Researcher: Which surface does the binder cover on this target, a Nudix hydrolase domain-containing protein from Mammaliicoccus? The binder is a 72-residue minibinder.

Target sequence: MDLSIKSGEGMLNIRVGAIIKDKYGYCFHYDKKRDYYALIGGRVKYYESSDSAIKREIKEELGIQCDDIHFLSTIQNFFEYESTSYHEILFIYDVTIEESLNDLNSPHNQKIDYVSVKLSDIPEINLLPEKAKEIILKKIDVQPLFINRGKSK

Starting binder: SREEEILRMVAREYLRNIASYMAYHGIESPEVEARLAELQALADSGESGKSLPSFYKFLGLVEELYPLIARN

Modeller: It covers a largely hydrophobic face of strands, including target I14, F71, I89 and F91, bordered by a tyrosine-bearing loop, a helix starting around S50 and a loop carrying P144. The binder's first and third helices lie against it. All structures and binding effects here are computed, and only experiments could confirm them.

Researcher: With the starting binder as the reference, what does N17Q/E63D do?

Modeller: Computed binding goes down. In the first helix, Q17 keeps the asparagine's contacts with target F71 and Y93 and also reaches S50 and F91. In the third, the shorter D63 loses a hydrogen bond to target Q76 and its packing against L145, which may outweigh those gains.

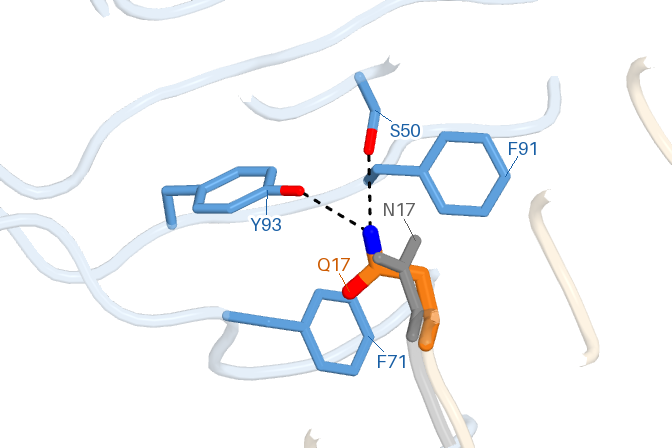
N17Q beside target S50, F71, F91 and Y93, with the old side chain gray, the new one orange and target residues blue. Here and below, any dashes link polar atoms that lie close in one sampled model; only those that persist from model to model count as bonds in the text.

Researcher: What about I6V/R16H/Y56L/Y66L?

Modeller: This mutant lowers computed binding. Binder V6 and L66 keep their predecessors' partners, but H16 loses the salt bridge to target D51, and L56 has no hydroxyl to hydrogen-bond with target H87. Those polar losses are plausible causes, though neither is isolated.

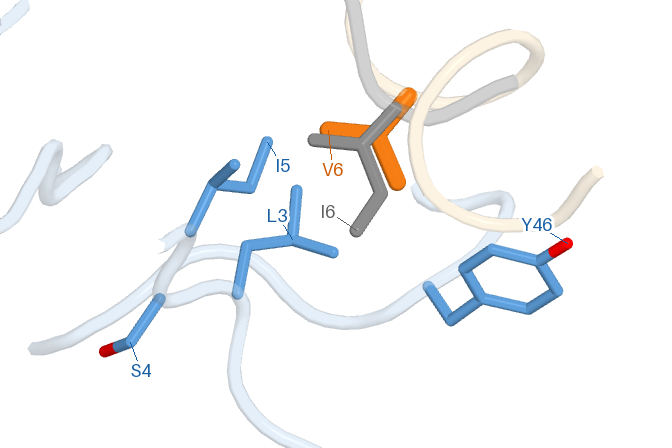
I6V with target L3, I5 and Y46.

Researcher: And E5M/Y24S, both in the first helix?

Modeller: Computed binding holds about level, so the reference stays. M5 still rests against target Y47 but loses the glutamate's hydrogen bond, while the small S24 no longer reaches target H70. Neither interaction seems essential.

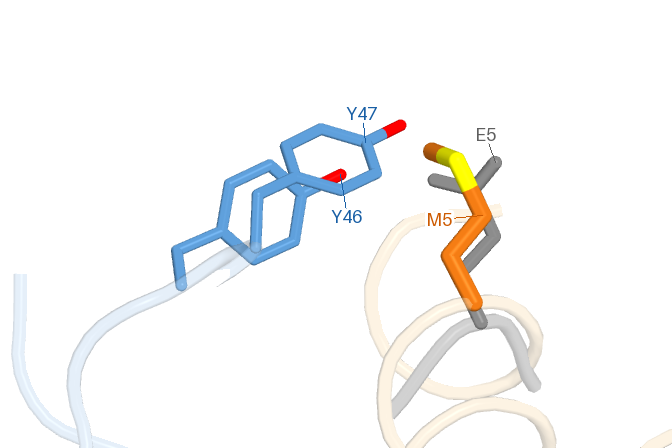
E5M beside target Y46 and Y47.

Researcher: How does N17L/F55Y fare?

Modeller: Down goes computed binding. L17 trades a hydrogen bond to target Y93 for contact with F91, keeping F71. In the third helix, Y55 retains target I89 but loses L12, perhaps because a hydroxyl suits that greasy patch poorly. Binder E13 also sits close to target D51, a like charge.

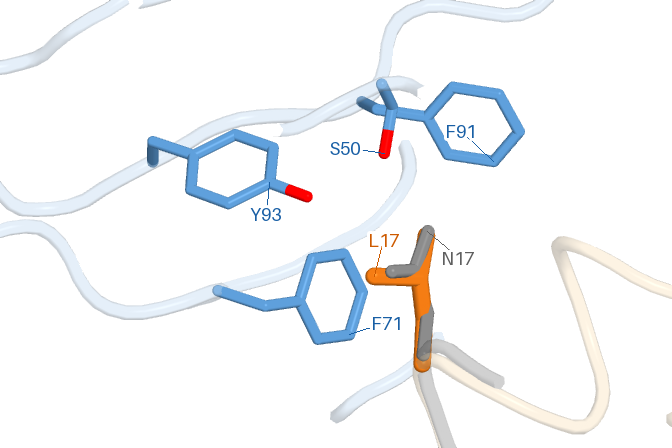
N17L among target S50, F71, F91 and Y93.

Researcher: What happens with M9A/E13H/Y21F/L59Y?

Modeller: Computed binding falls sharply. No reliable bound arrangement emerges, so the new contacts are unknown. In the reference, M9 lies against target L3 and Y47, E13 hydrogen-bonds to target S50, Y21 meets target F71 and P144, and L59 only grazes the surface. Disturbing several footholds together may be too much.

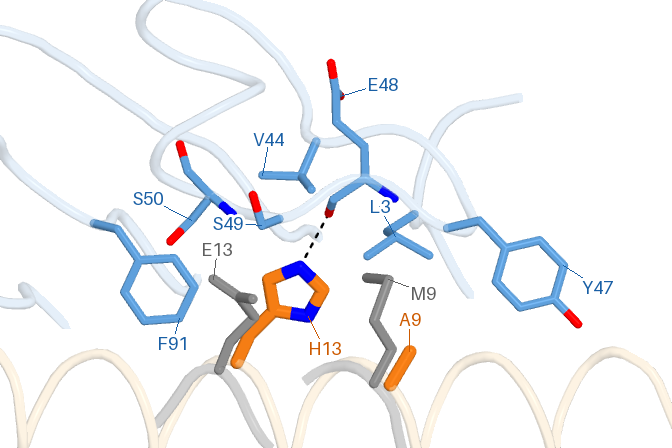
E13H and M9A, with target L3, Y47, S50 and F91.

Researcher: And N17L/A70G?

Modeller: Computed binding goes up, and this mutant becomes the reference. L17 again sits against target F71 and F91, a natural setting for leucine. Binder G70, in a loop, only brushes target Q143 and P144, as alanine did. This casts suspicion on F55Y in the earlier pairing, although A70G could be contributing here.

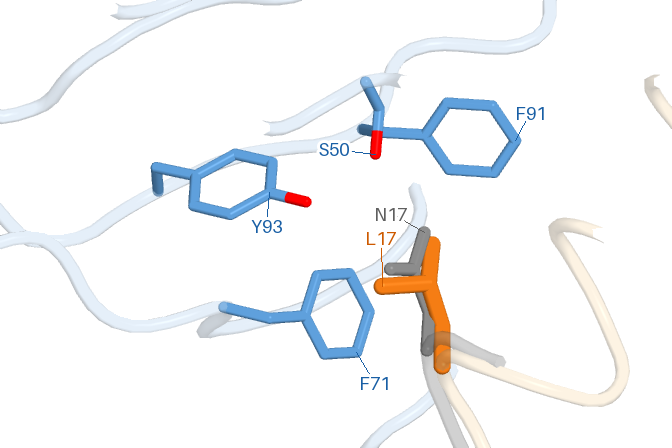
N17L near target F71, F91 and Y93.

Researcher: What does E5Q/M9V do?

Modeller: It takes computed binding down. Q5 touches target Y46 as E5 does in the current reference. M9 lies against both target Y46 and Y47, whereas the shorter V9 hardly reaches the target. That lost packing, or valine's poor fit in helices, could matter.

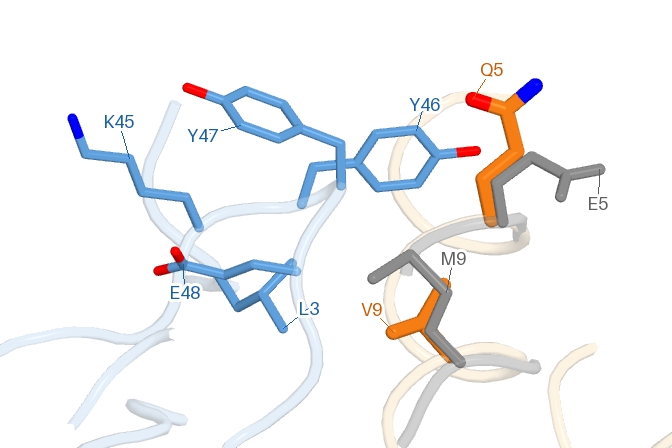
M9V and E5Q beside target L3, Y46 and Y47.

Researcher: How about R2Y/E5K/V10S/L52K?

Modeller: There is a large drop in computed binding, with no dependable placement of the binder. In the reference, R2 and E5 touch target Y46, V10 meets target I14, and L52 meets target S7. Making those last two hydrophobic side chains polar may be costly, but their effects cannot be separated from the rest.

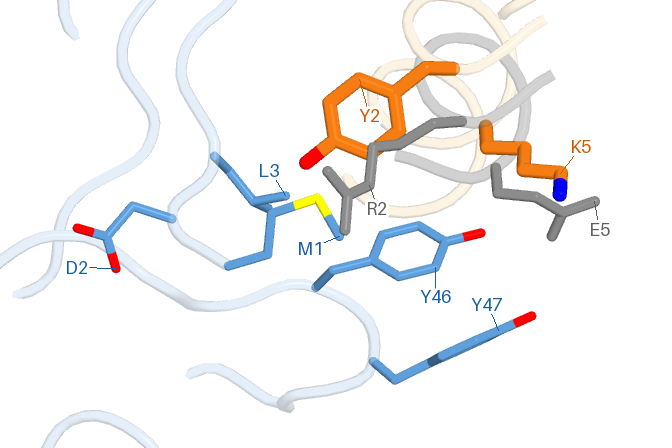
R2Y and E5K with target M1, Y46 and Y47.

Researcher: What comes of V10Y/E63M?

Modeller: Computed binding goes far down. Y10 keeps target I14, adds V44 and F91, and hydrogen-bonds to the E48 backbone. Yet binder I6 loses target I5, and binder E13 loses packing against target S50, suggesting that the large ring displaces its neighbours. M63 also gives up the hydrogen bond to target Q76.

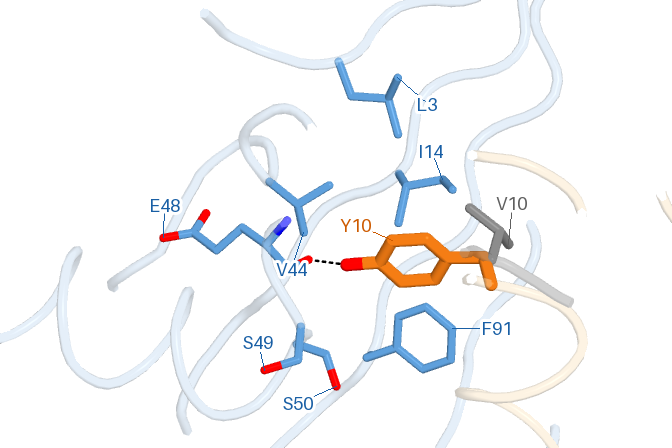
V10Y among target I14, V44, E48 and F91.

Researcher: And Y21R/I69T?

Modeller: Computed binding is essentially unchanged, and the reference stands. R21 keeps target F71 and exchanges P144 for a salt bridge with D141. T69 loses target P144, and a backbone hydrogen bond between binder R71 and target Q143 disappears. The new charge pair may offset those losses.

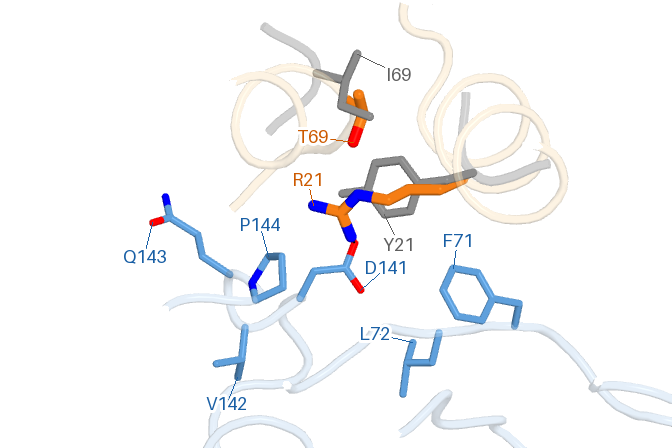
Y21R and I69T near target F71, D141 and P144.

Researcher: What does M9T/Y21W/P67E/G70A give?

Modeller: A decline in computed binding. T9 loses the target's Y46 and Y47, while W21 adds target Q143 and a hydrogen bond to the L72 backbone. Binder E67 and A70 make little or no contact. Meanwhile, binder E63, I69 and R71 lose interactions with target Q76, P144 and Q143, respectively, so the binder's far end may be seated less well.

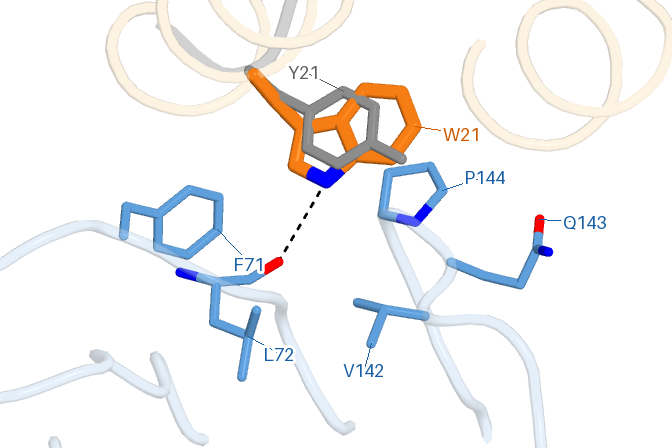
Y21W with target F71, L72, Q143 and P144.

Researcher: And M9T/Y14L?

Modeller: Computed binding rises, making this the new reference. T9 has no lasting target contact. Binder L14 keeps only target F91, giving up the tyrosine's packing with T74 and I89 and its hydrogen bond to Q76. The contacts don't explain the gain, though they suggest that methionine's packing at position 9 is dispensable.

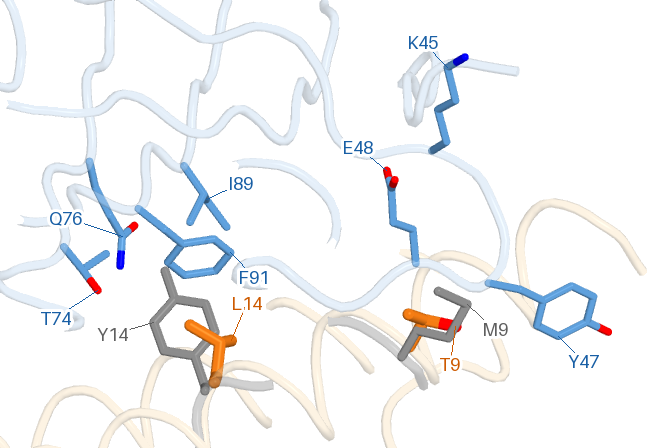
Y14L and M9T with target Y47, Q76, I89 and F91.

Researcher: How does R16N/L17K/Y21M/G70L compare?

Modeller: Computed binding drops steeply. N16 loses the salt bridge to target D51. K17 hydrogen-bonds to target Y93 but brings a charge beside F71 and F91, which is probably unfavorable. M21 leaves target F71 for L72 and the P144 loop, where binder L70 touches Q143. Binder Y56 also loses its hydrogen bond to target H87.

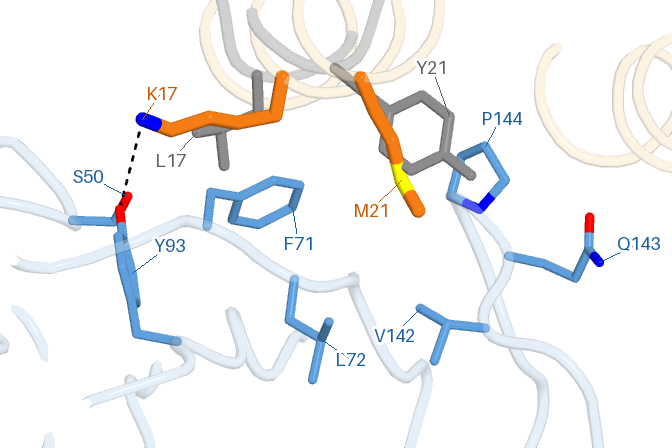
L17K and Y21M near target F71, Y93 and P144.

Researcher: What about Y21W/Y24R?

Modeller: Here computed binding goes down a long way. W21 again adds target Q143 and the L72 backbone, and R24 keeps contact with target H70 while gaining a hydrogen bond to it. These contacts don't account for the fall. Both mutants containing W21 lose ground, which makes its bulk a suspect.

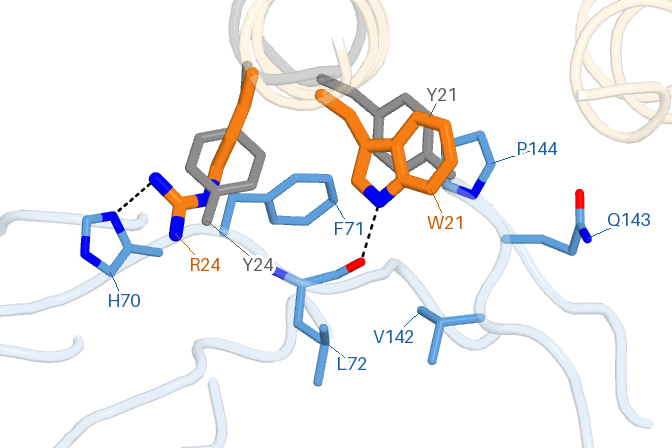
Y21W and Y24R beside target H70, F71, L72 and P144.

Researcher: And E5N/S20Q/L42K/L61Q?

Modeller: Computed binding goes up, and all four mutations enter the reference. N5 settles against target Y46, which E5 only skims in the preceding reference. Q20 grazes target F71, and binder Y21 gains target Q143. Binder K42 and Q61, in the second and third helices, stay clear of the target, so any benefit from their polarity would be indirect.

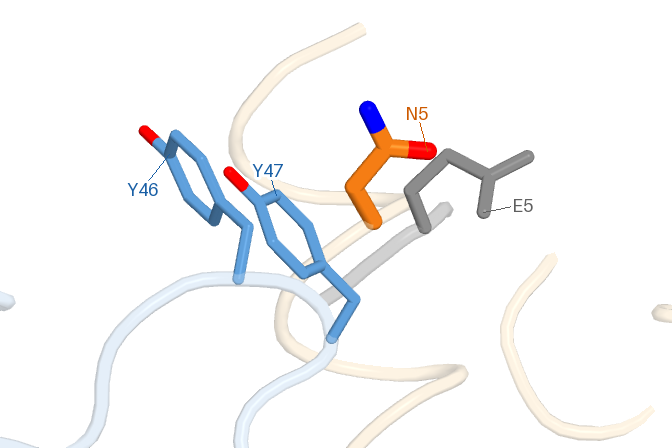
E5N next to target Y46 and Y47.

Researcher: What does E13N/L59M do?

Modeller: It sends computed binding sharply down. E13 hydrogen-bonds to both the side chain and backbone of target S50 and lies against S49 and F91; the shorter N13 keeps only S49. M59 retains target I89 and adds H87. Losing the S50 bonds is the likelier cause, even though the repulsion from target D51 goes too.

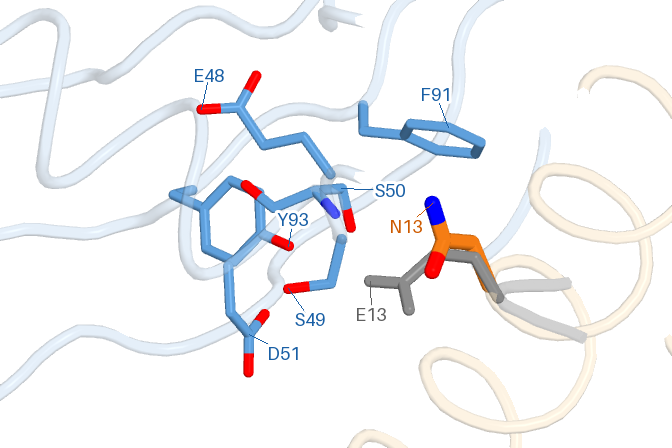
E13N with target S49, S50, D51 and F91.

Researcher: And R2Y/Y56T?

Modeller: Computed binding decreases. Where R2 hardly touches the target, Y2 meets target M1 and hydrogen-bonds to the D2 backbone. T56, however, loses both the packing and the hydrogen bond with target H87, echoing Y56L. The gain at the chain's tip apparently fails to compensate.

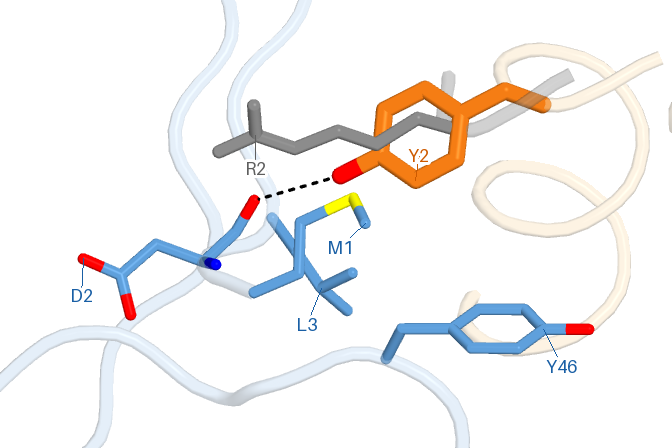
R2Y beside target M1, D2 and L3.

Researcher: Which design is best overall?

Modeller: The one combining N17L/A70G, M9T/Y14L and E5N/S20Q/L42K/L61Q. Its computed binding is far above the start, and its interface is predicted with confidence.

Final binder: SREENILRTVARELLRLIAQYMAYHGIESPEVEARLAELQAKADSGESGKSLPSFYKFLGQVEELYPLIGRN

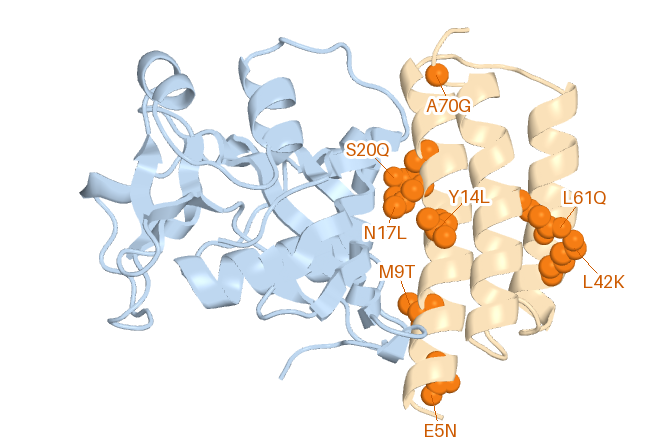
The final complex, with the target pale blue, the binder pale orange and side chains that differ from the start as orange spheres.

Researcher: So what does this target want from a binder?

Modeller: The predictions favor a hydrophobic centre of moderately sized side chains: binder V10 on target I14, binder L14 and L17 on target F91, and binder F55 on target L12 and I89. At the edge, binder Y21, Y66 and I69 cover target P144, although R21 with T69 is tolerated.

They also favor polar side chains long enough to reach their partners: binder E13 to target S50, binder R16 to target D51, binder Y56 to target H87, and binder E63 to target Q76. Binder positions 5, 9 and 24 look more forgiving, depending on the substitution.

Because the mutations come in groups, these assignments are inferences. The predictions argue against shortening those polar anchors, putting lysine at binder position 17, or adding bulk with tyrosine at 10 or tryptophan at 21, even when doing so creates extra contacts.